# Substitutions in a minibinder against sporulation protein YabP

The target was sporulation protein YabP from Bacillota.

Target sequence: MDEFELEKEHRIEIFQREQIKIQGVIHVESFDERQVVVETDLGMLTMVGEEFHITSLDLDKGLMILEGAFTGLEYSGLDRAKMRQRDKGFLQRLFR

Starting minibinder: MLRTVRVRRNGRTFEFTYDPDADEAEDYPPFREDGRLYVLIFELFRDEDGRRRGRFRWYRTDLAALQ

Predicted complex (target, then binder):
Amino acid sequence: MDEFELEKEHRIEIFQREQIKIQGVIHVESFDERQVVVETDLGMLTMVGEEFHITSLDLDKGLMILEGAFTGLEYSGLDRAKMRQRDKGFLQRLFR
Amino acid sequence: MLRTVRVRRNGRTFEFTYDPDADEAEDYPPFREDGRLYVLIFELFRDEDGRRRGRFRWYRTDLAALQ
């Protein structure tokens, strides 16, 4: 029994600036120890901090659990066509 | 320090283990699902402070688009 079965709605829970649970994740664009960028229905979400690591990523449920020293977040607009073209171009080059 | 990321997608689980302090780029076996190709790349880049760092970037495209 989970506390909530909030399916696919975008939601962020931050516990003690050390654990972040993100719901409604469509795709993970990039991640490293200081920044995690994910796609949501509401735009691109950038999370900033220190010593980040992803402890769980369930793209079927759209759930990410991120641990580390959380500093902040920012939503930005997303041009999906440009992102698709960029990814396509990169992968076409990789698979020449 | 090695880190591991466990990912669940379409009922499957896969793992990546990486060294965030690595000085070499690395790519991982492609993942193919539902007519799409997913490729996870550990790439090196220079951040806004001018430091060299590694990050995972997850690329995806329809397989038909690779024709």

All structures and binding outcomes described here were predicted by computation, and none was measured.

## V39->I + Y59->E

Relative to the starting design, which served as the reference, V39->I + Y59->E was computed to be strongly unfavorable. Binder V39 (strand 4) had rested on target L91 and F95, and binder Y59 (strand 5) on target D87, F90 and L91. The variant had no reliable binding geometry. Glutamate near an aspartate may have been repulsive, although neither substitution was tested alone.

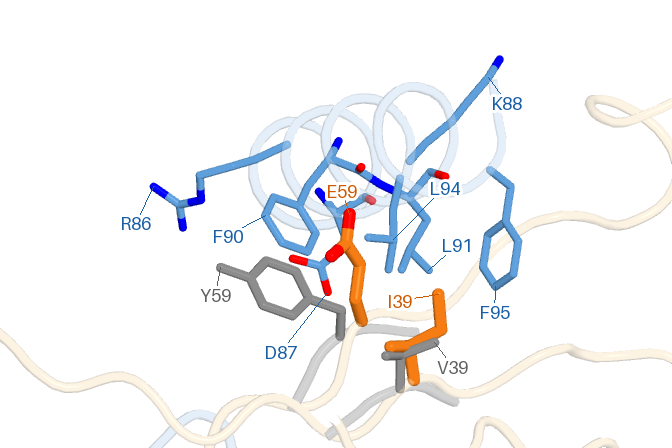
V39->I + Y59->E overlaid on the reference pose, with old side chains gray, new ones orange and target residues, including D87, F90, L91 and F95, blue. Dashes in these pictures mark polar contacts in a single prediction; the text goes by what most predictions agree on, which may be fewer bonds.

## N10->G + I41->F

Predicted affinity decreased with N10->G + I41->F. The backbone of binder loop residue N10 had hydrogen-bonded to target D60, while I41 in binder strand 4 had touched target F90. The new contacts were uncertain; a looser loop or an oversized ring could have been responsible.

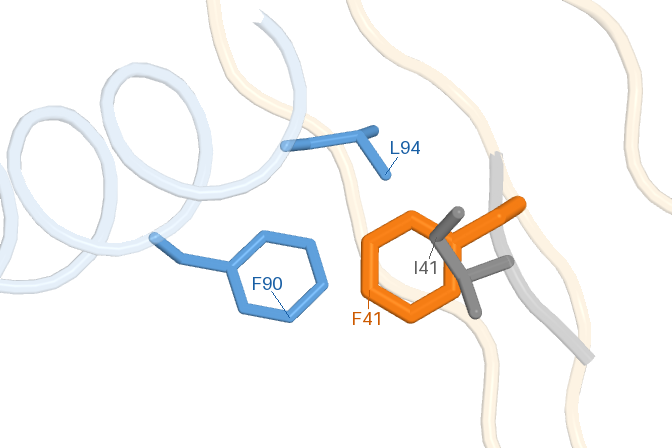
I41->F overlaid on the reference pose, beside target F90 and L94.

## R8->T

The calculation disfavored R8->T. In binder strand 1, R8 had paired its backbone with target L57 and L59 and lain against target D58. Threonine can form the same backbone bonds, and without a dependable model of the complex, the contacts left the decline unexplained.

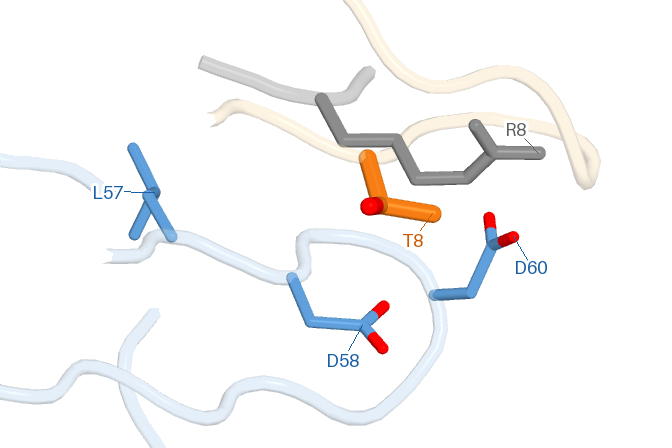
R8->T with target L57, D58 and D60.

## R53->Y + F56->N

R53->Y + F56->N sharply decreased predicted affinity. In binder strand 5, R53 had formed a salt bridge with target D32, despite lying near the like charge of target R34. Binder F56 had engaged target F31 through packing and backbone pairing. The variant could not be placed reliably, perhaps because it lacked the charge at 53, the ring at 56, or both.

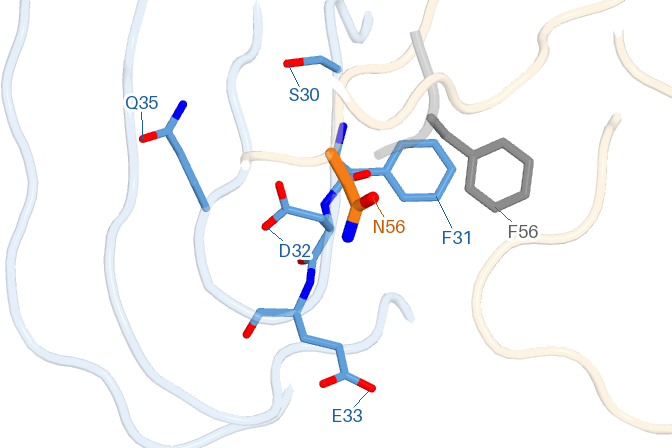
F56->N overlaid on the reference pose, near target S30, F31 and D32.

## N10->S + L66->V

The pair N10->S + L66->V was computed to be unfavorable. Both lay in binder loops, where N10 had bonded through its backbone to target D60 and L66 had contacted target L91 and Q92. The shorter valine might have reached that helix less well, but no trustworthy complex emerged to show this.

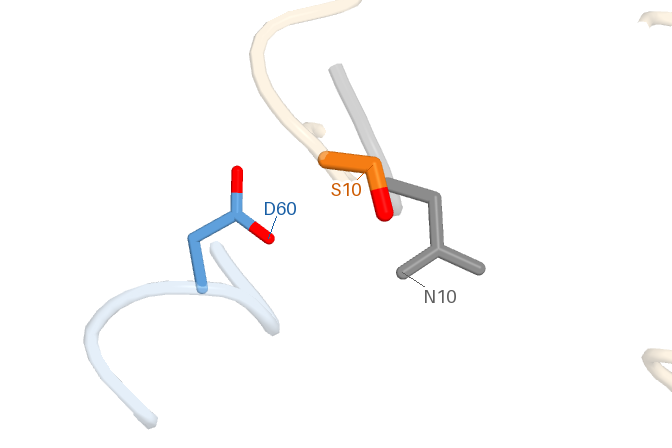
N10->S beside target D60.

## I41->R

I41->R was strongly disfavored by the calculation. The binder's isoleucine had offered a nonpolar surface to target F90, whereas the arginine variant found no well-defined position. A long, charged side chain was probably costly to accommodate at this hydrophobic contact.

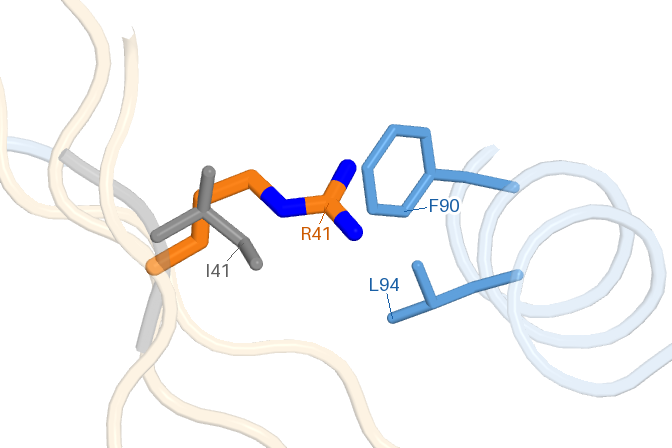
I41->R overlaid on the reference pose, with target F90 and L94.

## V7->N + Y59->L

A large decrease in predicted affinity followed V7->N + Y59->L. Binder V7 (strand 1) had met target L57, and binder Y59 had spanned target D87, F90 and L91. The new interface was unresolved. Added polarity at the first site and loss of the broad aromatic face at the second were both plausible causes.

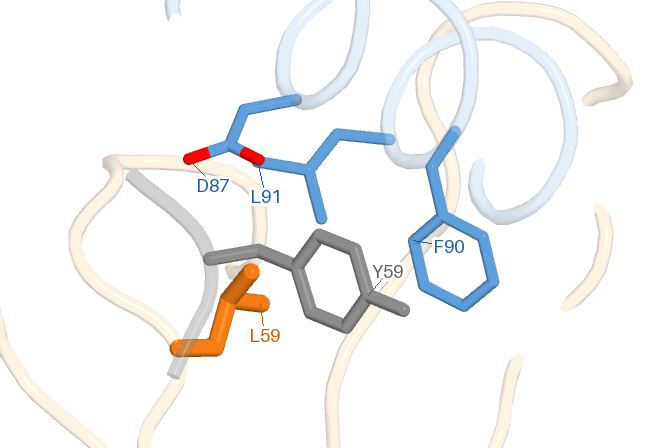
Y59->L overlaid on the reference pose, facing target D87, F90 and L91.

## R8->A

R8->A was computed to be unfavorable. Alanine could in principle preserve the backbone bonds to target L57 and L59, though its contacts could not be established. Its weak preference for strands, or the smaller surface it offered target D58, may have mattered.

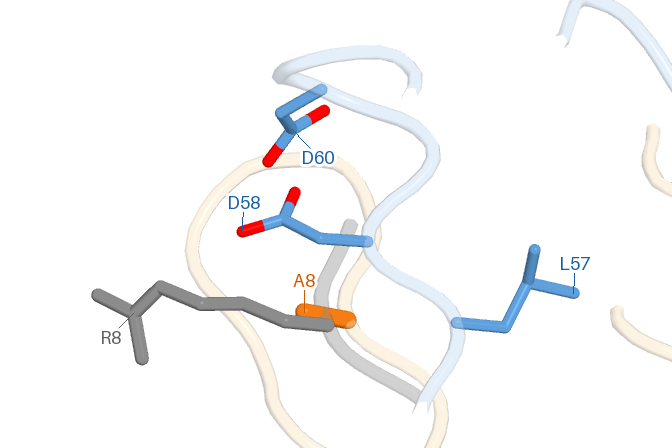
R8->A near target L57, D58 and D60.

## R6->M + V7->L

Predicted affinity decreased greatly for R6->M + V7->L. In binder strand 1, R6 had only grazed target S56 and L57, while V7 had sat against that same leucine. No convincing complex was obtained. Both replacements were hydrophobic, suggesting that the charge of R6 or the compact, beta-branched shape of V7 was important.

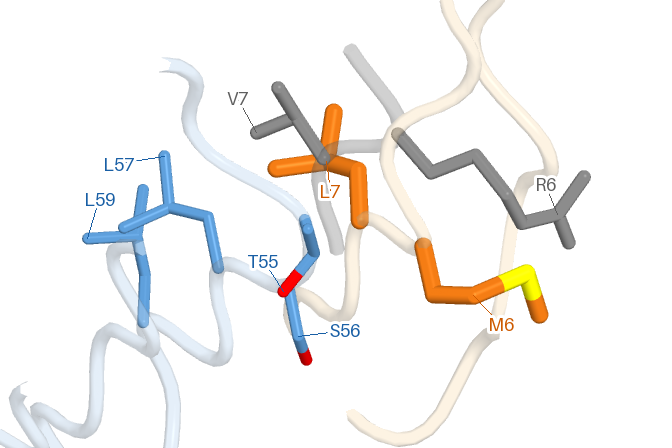
R6->M + V7->L alongside target T55, S56, L57 and L59.

## F56->Y + R60->W

The calculation heavily disfavored F56->Y + R60->W. Binder F56 had adjoined target F31. Farther along strand 5, R60 had contacted target H27, formed a salt bridge with target E39 and bonded through its backbone to target D87. Burial of a hydroxyl, loss of the charge or the bulk of tryptophan could explain why the variant had no settled placement.

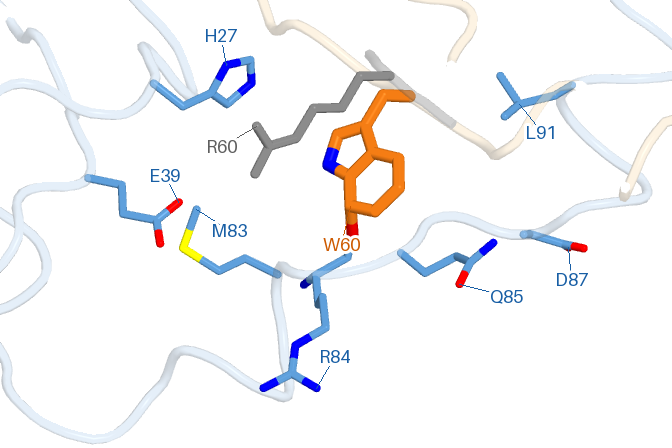
R60->W among target residues including H27, E39, D87 and L91.

## R52->K

With R52->K, predicted affinity decreased. This residue in binder strand 5 had made no persistent contact with the target, and the variant's binding mode was uncertain. The contacts did not explain the result.

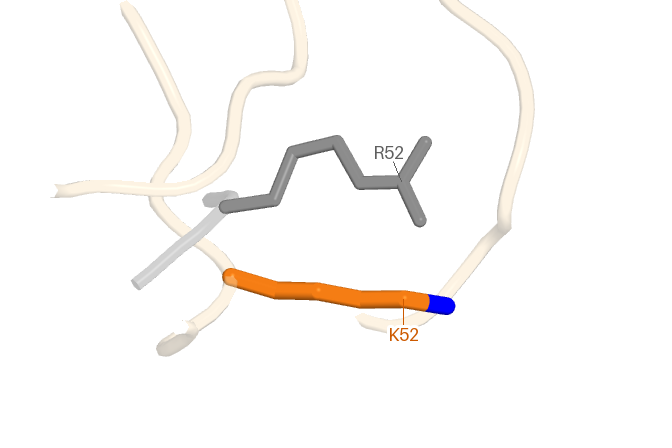
R52->K overlaid on the reference pose, with no target residue near enough to draw.

## N10->L

N10->L was disfavored by the calculation. The binder's hydrogen bond to target D60 had used the backbone, and no new contacts could be assigned. Any effect may therefore have been indirect, arising from leucine's different conformational preferences in the loop.

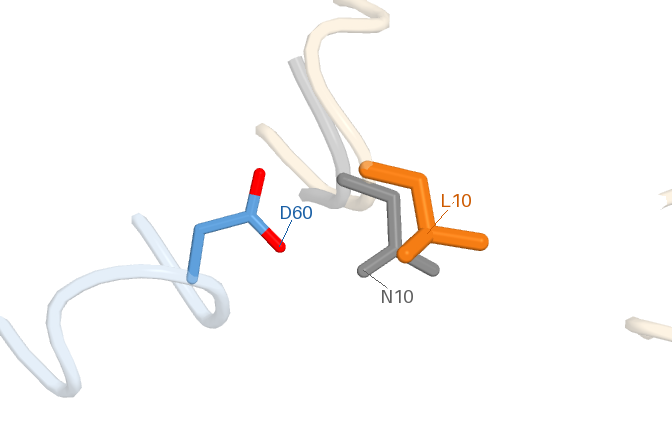
N10->L next to target D60.

## R9->H + F56->T

The variant R9->H + F56->T was computed to be highly unfavorable. Binder R9 (strand 1) had leaned on target L59, and binder F56 on target F31; neither replacement could be located reliably. Asparagine, tyrosine and threonine at 56 had all accompanied large losses, implicating the phenylalanine, although each came with a second substitution.

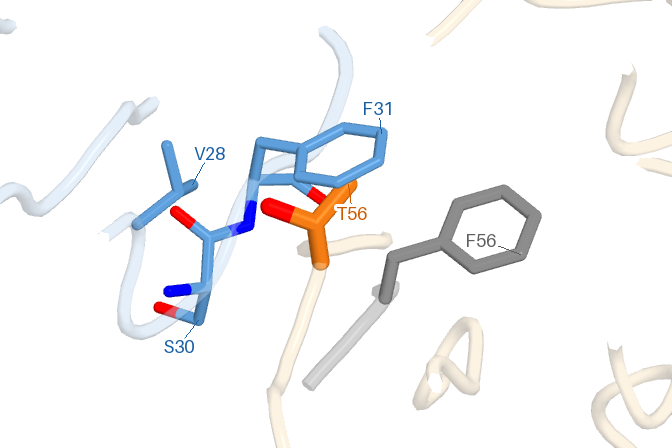
F56->T overlaid on the reference pose, with target V28, S30 and F31.

## V7->N

On its own, V7->N decreased predicted affinity steeply. The binder valine's contact with target L57 gave way to an ill-defined complex, probably because an amide suited this nonpolar strand position poorly. The earlier loss with V7->N + Y59->L thus revealed little about leucine at binder position 59.

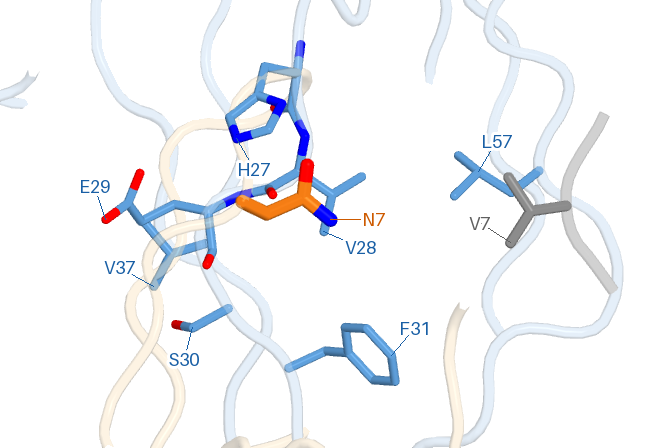
V7->N overlaid on the reference pose, near target residues including V28, F31 and L57.

## T61->I

T61->I was computed to be strongly favorable. In binder strand 5, threonine had touched target L91, whereas isoleucine reached both L91 and F95. Exchanging a hydroxyl for more hydrocarbon presumably suited this hydrophobic face of the target helix. Elsewhere, binder F45 gained contact with target S30, and binder R55 formed a salt bridge with target E29. This variant became the reference.

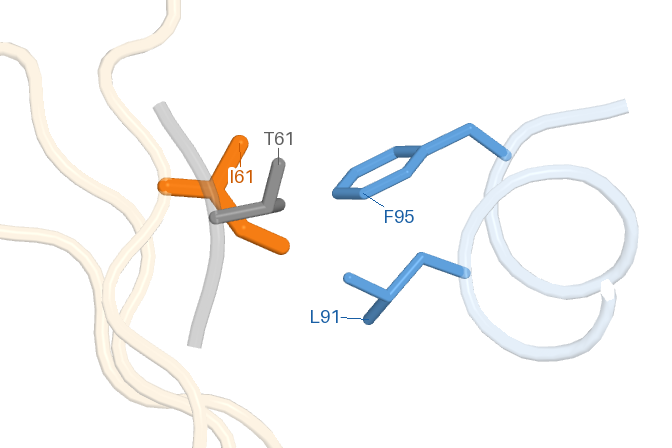
T61->I with target L91 and F95, the old binder overlaid on the new pose.

## I41->R

In the reference carrying I61, I41->R greatly decreased predicted affinity. Binder I41 had still rested on target F90, and arginine again left the complex poorly defined. Agreement across two backgrounds supported a preference for a nonpolar side chain here.

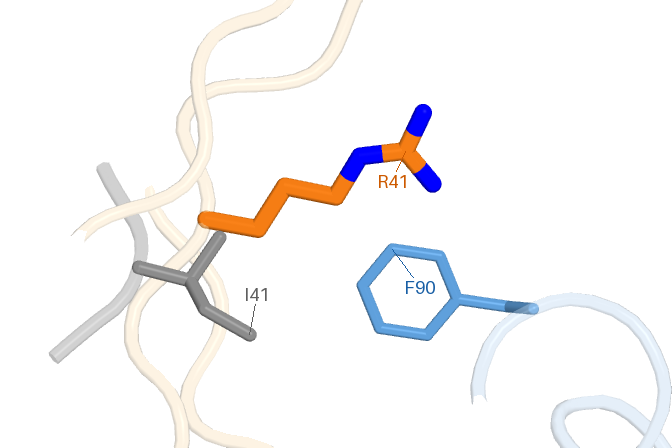
I41->R beside target F90.

## D23->P

The calculation strongly disfavored D23->P. This binder loop residue had no stable target contact to account for the loss, and the variant could not be positioned with confidence. Proline restricts the backbone and may have disturbed the binder's fold.

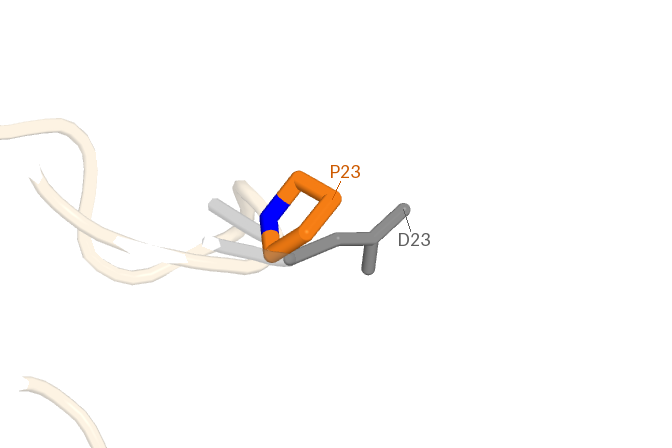
D23->P overlaid on the reference pose, with no target residue within drawing range.

## L40->F

L40->F was computed to be very unfavorable. In the reference, L40 of binder strand 4 had only brushed target L59, so losing that contact seemed an insufficient explanation. The larger ring may have crowded its neighbors, but its placement was uncertain.

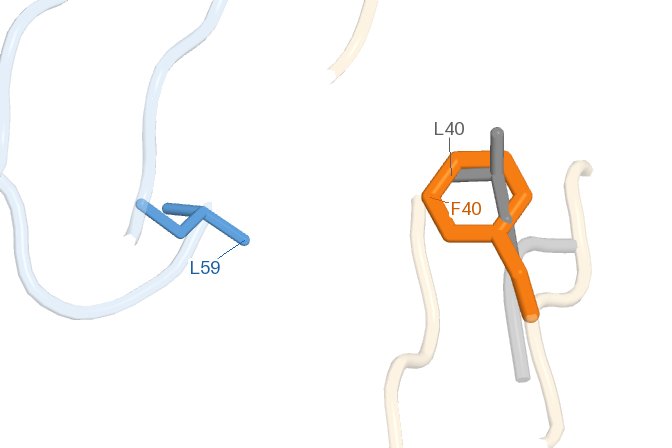
L40->F near target L59.

## R8->T + N10->R

Predicted affinity increased with R8->T + N10->R, and both substitutions were carried forward. Binder T8 kept the backbone pairing with target L57 and L59 and the contact with target D58. Binder R10 retained the backbone bond to target D60, while binder G11 lost its own. These contacts did not explain the gain. Moving a positive charge toward target D60 might have helped, but N10->R was never tested alone, and R8->T alone had been unfavorable in the starting background.

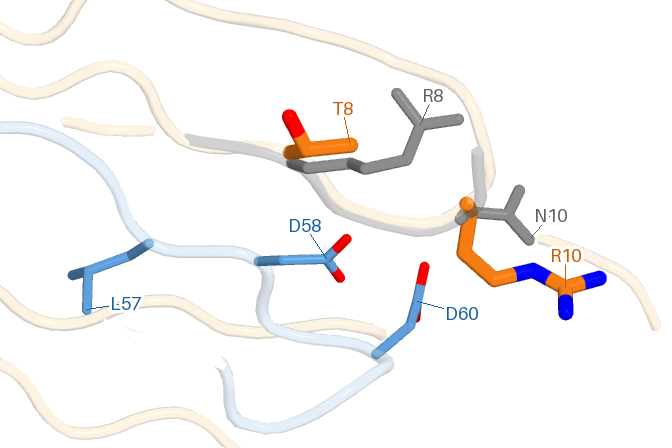
R8->T + N10->R with target L57, D58 and D60.

## R8->T + N10->R + T61->I

The best design combined R8->T + N10->R + T61->I. It was computed to be far more favorable than the start, and its interface was predicted with confidence.

Final sequence: MLRTVRVTRRGRTFEFTYDPDADEAEDYPPFREDGRLYVLIFELFRDEDGRRRGRFRWYRIDLAALQ

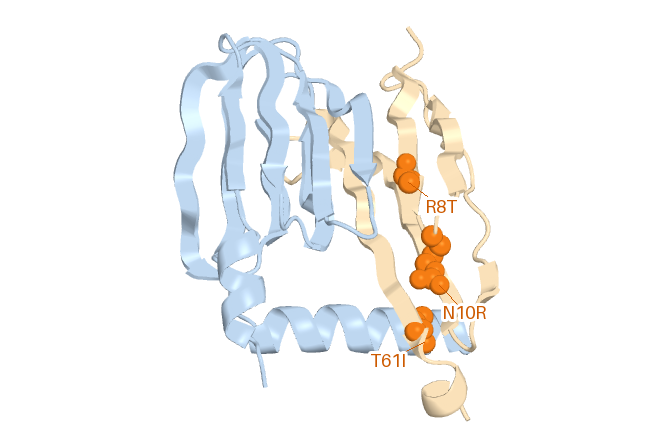
The final complex, with the target pale blue, the binder pale orange and the substituted side chains T8, R10 and I61 as orange spheres.

## What the predictions favored against YabP

The predictions favored backbone pairing along two target strands. Binder R6 and T8 paired with target T55, L57 and L59, while binder G54 and F56 paired with target F31 and V28. Hydrophobic side chains accompanied this pairing: a compact valine at binder position 7 against target L59, phenylalanine at 56 against target V28, F31 and L57, and the untested tryptophan at 58 across target V25 to V28. Binder R3, R53 and R57 supplied positive charges for target E33, D32 and E29, respectively.

Against the target helix, the favored surface was largely nonpolar, with binder V39 on target L94, binder I41 and Y59 on target F90, and binder I61 on target L91. The tyrosine also hydrogen-bonded to target D87. Isoleucine at 61 gave the only gain traceable to one substitution, whereas threonine at 8 and arginine at 10 were favored as a pair.

In the binder, the predictions argued against asparagine at 7, arginine at 41, phenylalanine at 40 and proline at 23, and less strongly against alanine at 8, leucine at 10 and lysine at 52. They also favored keeping binder F56 and Y59, although that evidence came only from paired substitutions.